Substitutions in a minibinder for ATP synthase subunit delta

The target is ATP synthase subunit delta from Bacillota.

Target sequence: MTQAARVYGESMYELALSEGLSGEILEEMKVIRRLFQENPDYVHLLSESSIPGNERIDLIETAFGKQAERYLVNFIKLLCEKNLLREFGGCCDEYLRRYNQDNGIAEATATSAVPLTEAQAEALKQKLEKLSGKKISLSLKTNPSLLGGVRVELEGKELDGTVKGRLDGLSRKLDSLTL

Starting binder sequence: METPEERLARAAKRAIRTGDPEDPESLAAYLAYRKKNGYAEENPEAFEAILEEVYRAMEARGGVDEELYRALL

Here is the predicted structure of the unmutated complex.
């Protein structure tokens, strides 16, 4: 994350928070970040094209002006004008970090060989909440190459053996889901 | 005294609220922040691109403030 992404991401979060839109803008940022990832030629067009700056700003208005909160659309225009649109992902990371800190949320990722059921995912989330003392935003991934069980990362760190032992009851139930 | 990072953040919020990404004050705050943090020496091509954007924004808004522009160099 560059210093620019940190300053702009923080600024967007502080503005969104002051307007009571911090949650709404976060969800819109996730959607737009995905759209940029899926459409790299669009980002290249806005970043490294000979298209005049006013025309690039108009393209952003056309794409997002009816789809997203006005402040977020204006933020994207600002990044485009400063040739920082490639930093949008970093800005989202800083925004999310501040949002999670303010709301007592920890990010967790569970990777399993087969998809977890809703009940299993909820049980894992509750265990992680108990262990961390925080609300958990749980992301689920499937990796068929796993031989069984569930790999859990909390705030970017894989759980160690001591923490894994406290999950043993849940781990045995999750292991029984492997065929 | 406002730090360059604080000035940049304040100018960014103003630009987001108004929807005017080419405001010369906002562009100048960004350039001053980058210059103080050694951006010009590390990223000379990107620094010059931003400097040109400041110049064009001044022209579009009624003329180049040579004193402000020269202070950014």
């Amino acid at each position: 994350m560059t210093q620019a992404a940190r300053v702009y991401g923080e600024s967007m979060y502080e503005l969104a928070l002051s307007e009571g839109l911090s949650g709404e803008i976060l969800e819109e940022m996730k959607v737009i970040r995905r759209l940029f990832q899926e459409n790299p030629d669009y980002v290249h067009l806005l970043s490294e094209s000979s298209i005049p700056g006013n025309e690039r700003i108009d393209l952003i208005e056309t794409a997002f002006g009816k789809q997203a909160e006005r402040y977020l659309v204006n933020f994207i225009k600002l990044l485009c004008e400063k040739n920082l649109l490639r930093e949008f992902g970093g800005c989202c990371d800083e925004y999310l970090r501040r949002y999670n800190q303010d709301n007592g949320i920890a990010e967790a990722t569970a990777t399993s060989a087969v998809p977890l059921t809703e009940a299993q995912a909820e049980a894992l989330k509750q265990k992680l909440e108990k262990l961390s003392g925080k609300k958990i935003s749980l992301s689920l991934k499937t990796n068929p190459s796993l031989l069984g069980g569930v790999r859990v990362e909390l705030e970017g760190k894989e759980l160690d053996g001591t923490v894994k032992g406290r999950l043993d009851g849940l781990s045995r139930k999750l292991d029984s889901l492997t065929l | 005294m406002e730090t360059p990072e604080e000035r940049l953040a304040r100018a960014a919020k103003r630009a987001i609220r108004t929807g005017d990404p080419e405001d010369p004050e906002s562009l100048a705050a960004y350039l001053a922040y980058r210059k103080k943090n050694g951006y010009a020496e590390e990223n000379p091509e990107a620094f010059e691109a931003i400097l040109e954007e400041v110049y064009r924004a001044m022209e579009a808004r009624g003329g180049v403030d040579e004193e402000l522009y020269r202070a950014l160099l």

Nothing here is measured: structures and outcomes alike are computed predictions.

1. Problem: Is the target predicted to be bound less tightly with leucine in place of the binder's Pro21? Solution: No, more tightly. In this loop, proline touches target Lys77 and Glu81. Leucine keeps Lys77 and trades Glu81 for Ile57 and Leu78, nonpolar partners that probably suit it well. Although binder Arg17 loses a hydrogen bond to target Ser18, this candidate becomes the running best.

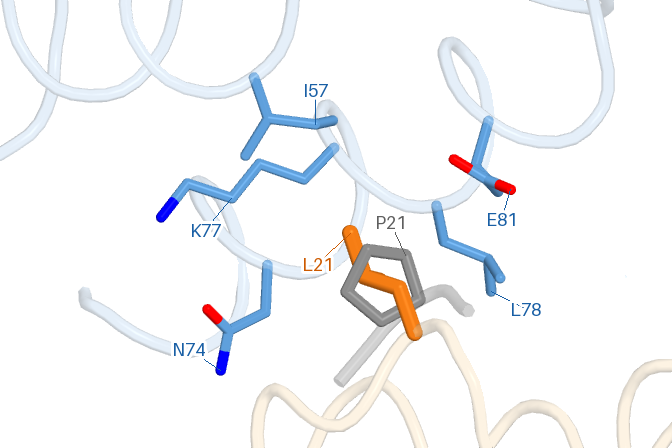
Leucine (orange) in place of Pro21 (gray), with target Ile57, Asn74, Lys77, Leu78 and Glu81 in blue. These views use one predicted model apiece and draw its polar contacts as dashes; the description keeps to bonds found in a majority of the models.

2. Problem: Is alanine in place of Tyr30 predicted to be better, worse or a tie? Solution: A tie. From helix 2, tyrosine rests against target Lys82 and Leu84. Alanine keeps only Lys82, whose backbone gains a hydrogen bond from binder Arg34. The ring seems dispensable, but the running best keeps it.

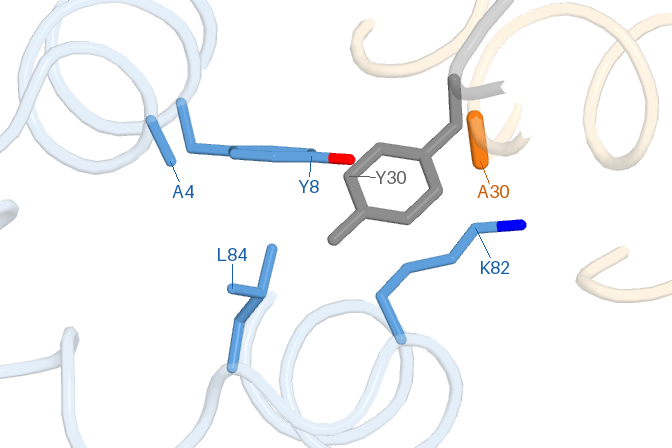
Alanine in place of Tyr30, with target Lys82 and Leu84.

3. Problem: How does aspartate in place of Ala12 affect modelled affinity? Solution: Affinity is predicted to decrease. This helix 1 alanine lies against target Tyr8, and aspartate also reaches Ser11 and Leu78. The cost of burying a charge beside largely nonpolar side chains probably outweighs the added contact. Ala12 stays.

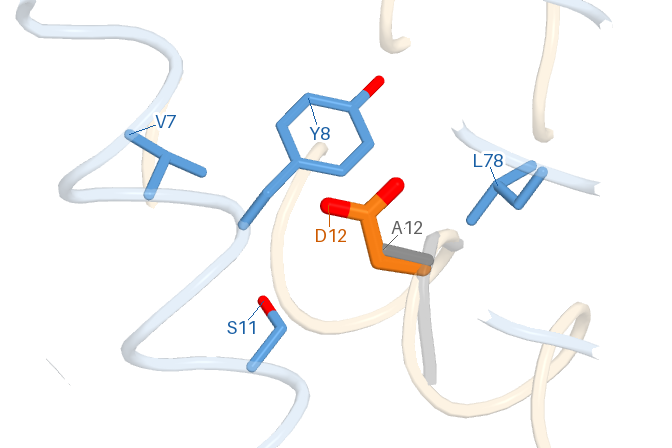
Aspartate in place of Ala12, with target Tyr8, Ser11 and Leu78.

4. Problem: Is phenylalanine in place of Tyr33 expected to raise affinity? Solution: Yes, predicted affinity improves. Either ring on helix 2 meets target Gln3 and Ala4, but only tyrosine hydrogen-bonds to the Ala4 backbone. That bond may not repay the cost of taking the hydroxyl out of water. Phe33 joins the running best.

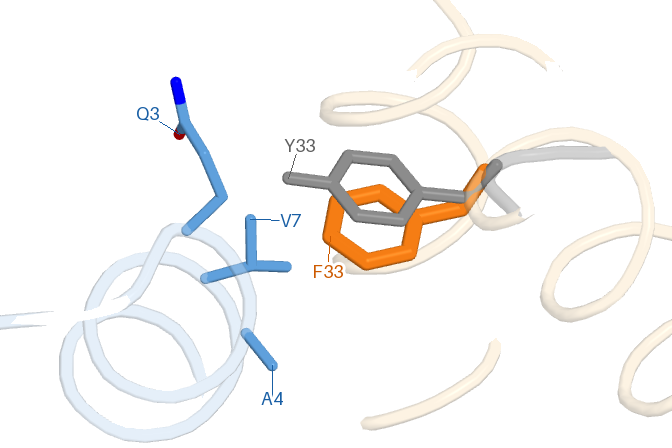
Phenylalanine in place of Tyr33, with target Gln3, Ala4 and Val7.

5. Problem: Would tyrosine in place of Ser26, with leucine in place of Ile50, compromise the binder's predicted hold? Solution: Unlikely; the hold is expected to tighten. On helix 2, serine only grazes target Lys82, whereas tyrosine lies against Tyr8 and Leu78 and hydrogen-bonds to Tyr8. On helix 3, Ile50 has no lasting target contact and leucine just brushes Lys82.

Elsewhere, binder Ala9 gains a backbone hydrogen bond to target Ser11, and binder Ala15 leaves target Leu78. Binder Lys13 trades its contact with target Ser11 and its salt bridge to Glu14 for packing against Glu14 and Leu15. Both substitutions are carried forward, and this comparison cannot divide the credit.

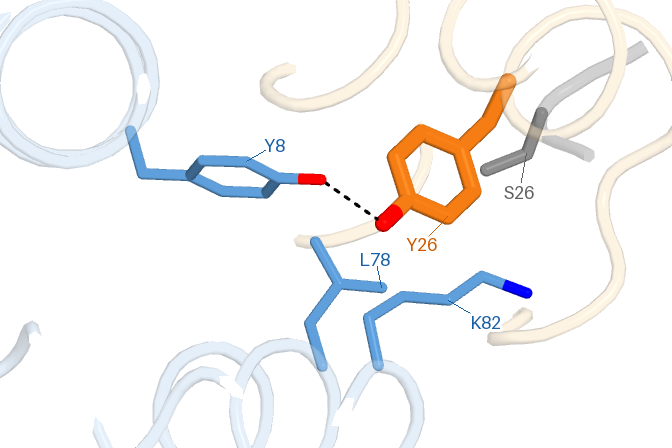
Tyrosine in place of Ser26, with target Tyr8, Leu78 and Lys82.

6. Problem: Which prediction fits leucine in place of Ala12 together with valine in place of Lys13: better, worse or tie? Solution: Tie. On helix 1, leucine keeps target Tyr8 and adds Val7 and Ser11, while valine keeps Leu15 and swaps Glu14 for Ser11. Binder Leu8 and Tyr26, however, stop packing against target Tyr8, so gains and losses may cancel. Neither substitution is kept.

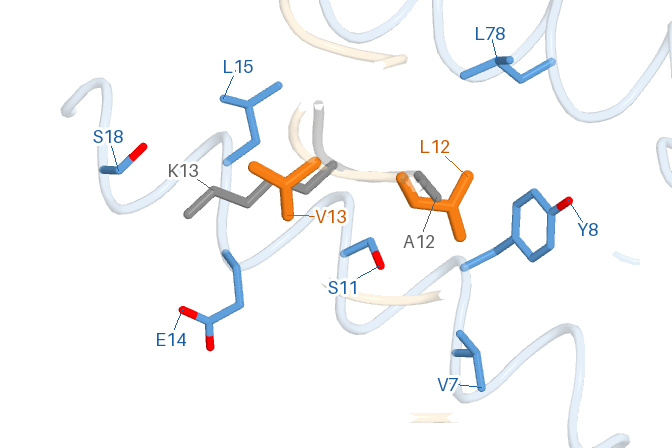
Leucine and valine in place of Ala12 and Lys13, with target Val7, Tyr8, Ser11, Glu14 and Leu15.

7. Problem: Is looser binding predicted with glycine in place of Leu8? Solution: Yes, far looser. Leucine on helix 1 covers target Val7 and Tyr8; with glycine, the binder cannot be placed reliably on the target. Lost nonpolar packing and a less stable helix are both plausible causes. Leu8 stays.

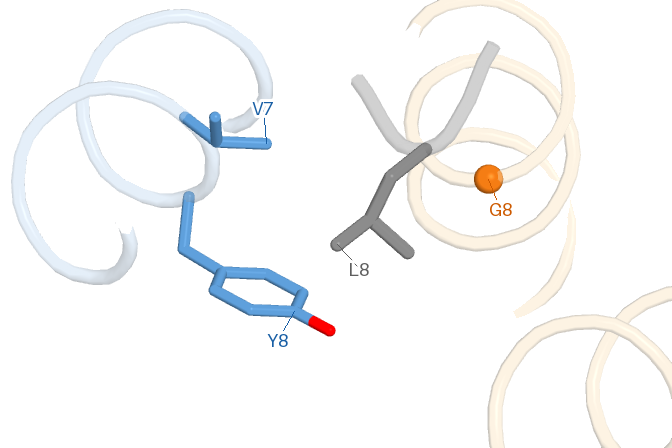
Glycine in place of Leu8, with target Val7 and Tyr8.

8. Problem: What does lysine in place of Leu51 do to computed affinity? Solution: It increases. Neither residue at this helix 3 position makes lasting contact with the target, so the contacts do not explain the gain. Lys51 enters the running best.

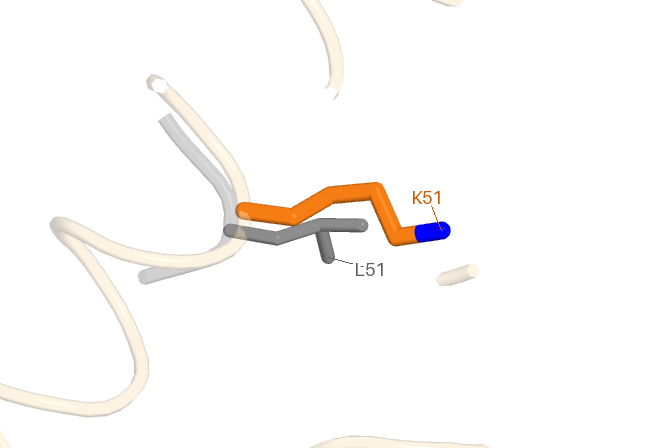
Lysine in place of Leu51, with no target residue near enough to show.

9. Problem: Does aspartate in place of Gly19 bring a predicted gain in affinity? Solution: No, it is about unchanged. The loop glycine skims target Asn74. Aspartate settles against Asn74 and forms a salt bridge with Lys77, but also nears the like-charged Glu61. Binder Ile16 exchanges packing with target Met12 for Asn74, and binder Arg17 loses its salt bridge to target Glu19. These effects may balance, and Gly19 remains.

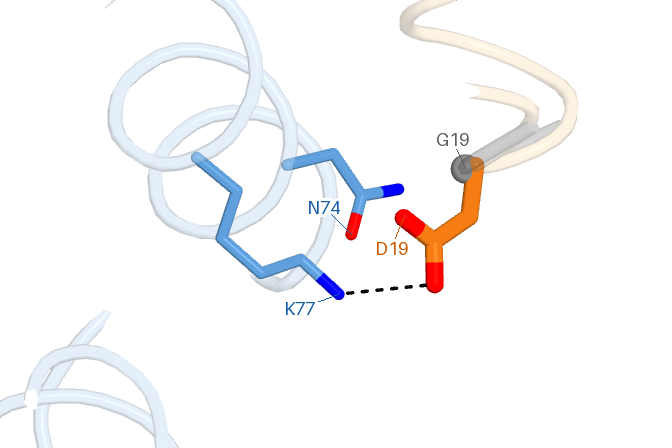
Aspartate in place of Gly19, with target Asn74 and Lys77.

10. Problem: Would glutamate in place of Ala46, with leucine in place of Arg61, weaken the modelled hold? Solution: Yes, it likely would. Both positions lie on helix 3, without steady target contact before or after. The contacts offer no explanation, and neither substitution can be singled out. Both are dropped.

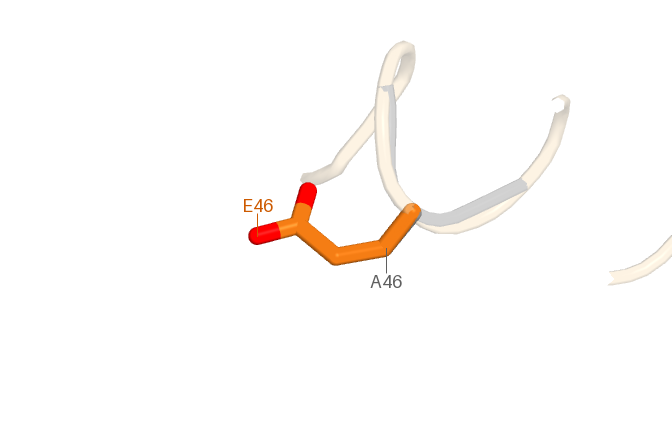
Glutamate in place of Ala46, with no target residue near enough to show.

11. Problem: Is the target expected to be held less tightly with valine in place of Ala9? Solution: No, about equally tightly. Valine on helix 1 preserves alanine's contact with target Glu10 and its backbone hydrogen bond to Ser11. It also reaches target Val7, as does binder Phe33, with no evident benefit. Ala9 stays.

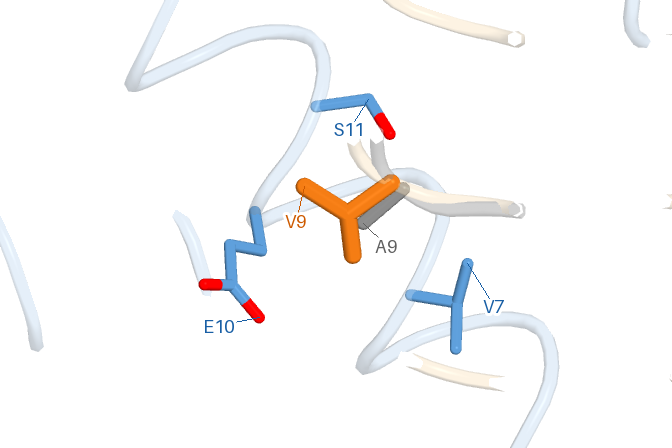
Valine in place of Ala9, with target Val7, Glu10 and Ser11.

12. Problem: Is the candidate with tryptophan in place of Tyr30 predicted to be better, worse or tied? Solution: Worse. Both rings lean on target Lys82, which binder Tyr26 now touches too. Since alanine ties here in an earlier candidate, extra bulk may be the trouble, though the contacts do not establish this. Tyr30 is retained.

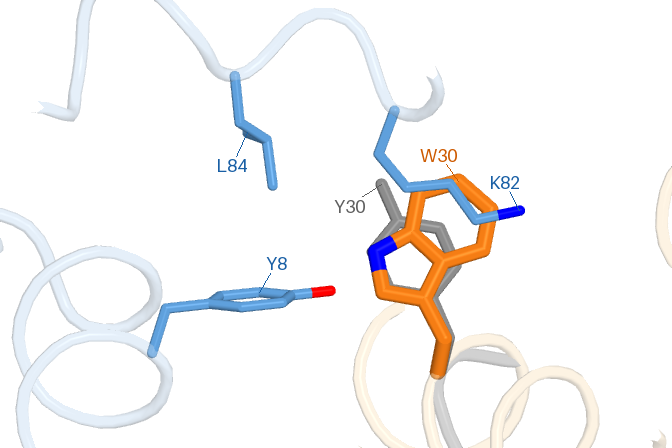
Tryptophan in place of Tyr30, with target Tyr8, Lys82 and Leu84.

13. Problem: How does phenylalanine in place of Tyr26 change predicted affinity? Solution: It decreases. The ring still meets target Tyr8 and Leu78 and adds Lys82, but the hydrogen bond to Tyr8 is gone. Binder Leu21 also loses target Ile57, and binder Glu53 its salt bridge to target Lys82. The hydroxyl probably helps seat the binder, and Tyr26 stays.

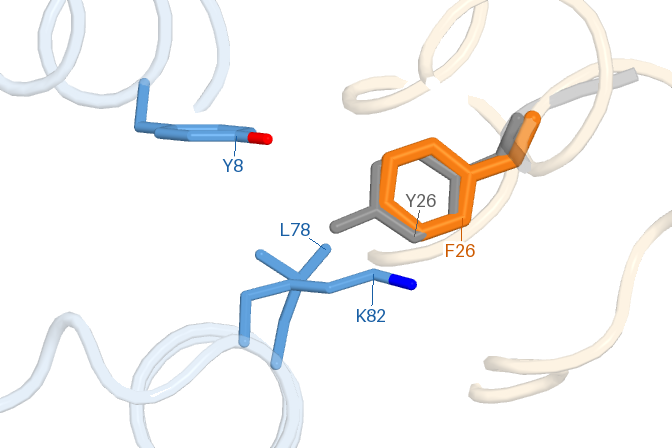
Phenylalanine in place of Tyr26, with target Tyr8, Leu78 and Lys82.

14. Problem: Is methionine in place of Tyr26 expected to improve affinity? Solution: No, predicted affinity falls sharply. Methionine touches target Leu78 and Lys82 but loses both the packing and the hydrogen bond with Tyr8, while binder Glu22 approaches the like-charged target Glu81. The larger drop than with phenylalanine suggests that the ring matters as well as the hydroxyl. The running best stands.

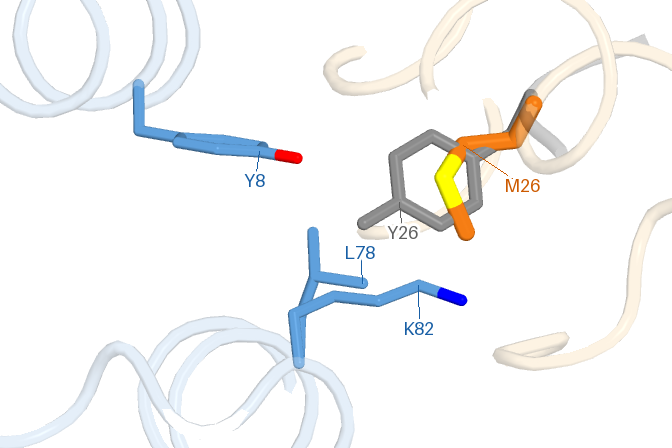
Methionine in place of Tyr26, with target Tyr8, Leu78 and Lys82.

15. Problem: Would methionine in place of Arg17 compromise the predicted hold? Solution: Unlikely; it stays about the same. Methionine on helix 1 keeps arginine's packing against target Leu15 and Tyr71 but gives up the salt bridge to Glu19, which suggests that this charge pair adds little. Arg17 is kept.

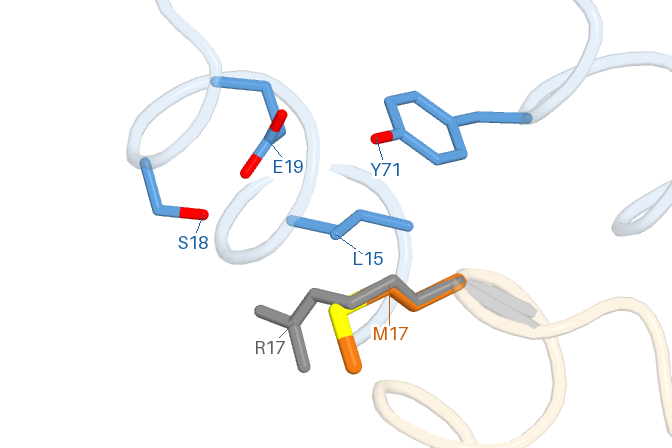
Methionine in place of Arg17, with target Leu15, Glu19 and Tyr71.

The overall best is candidate 8, which carries Leu21, Tyr26, Phe33, Leu50 and Lys51 and is predicted to be far better than the start.

Final binder sequence: METPEERLARAAKRAIRTGDLEDPEYLAAYLAFRKKNGYAEENPEAFEALKEEVYRAMEARGGVDEELYRALL

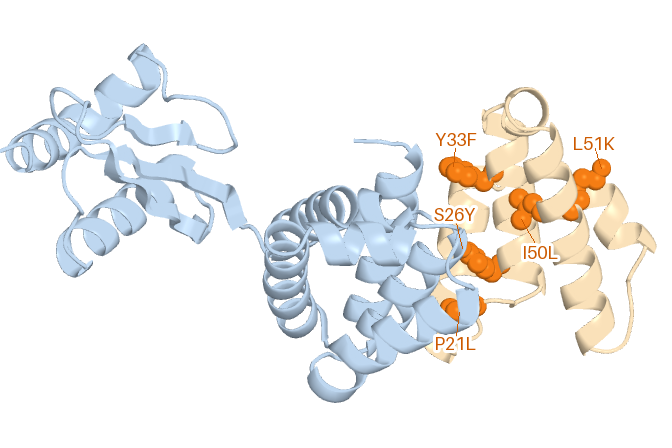
The final complex, with the target pale blue, the binder pale orange and side chains that differ from the start as orange spheres.

The predictions favor a binder that covers the target's Val7, Tyr8 and Leu78 with largely nonpolar side chains. The clearest preferences are leucine at binder position 8 and tyrosine at 26, whose ring and hydroxyl both engage target Tyr8. Leucine is favored over proline at 21, and phenylalanine over tyrosine at 33. Binder Ile16, never varied, nestles among target Met12, Leu15, Tyr71, Phe75 and Leu78, while lysine at binder position 51 helps for reasons the contacts leave open.

Extra packing at position 9 and salt bridges from 17 or 19 bring no clear advantage. The predictions argue against glycine at 8, aspartate at 12, phenylalanine or methionine at 26, tryptophan at 30, and glutamate at 46 combined with leucine at 61.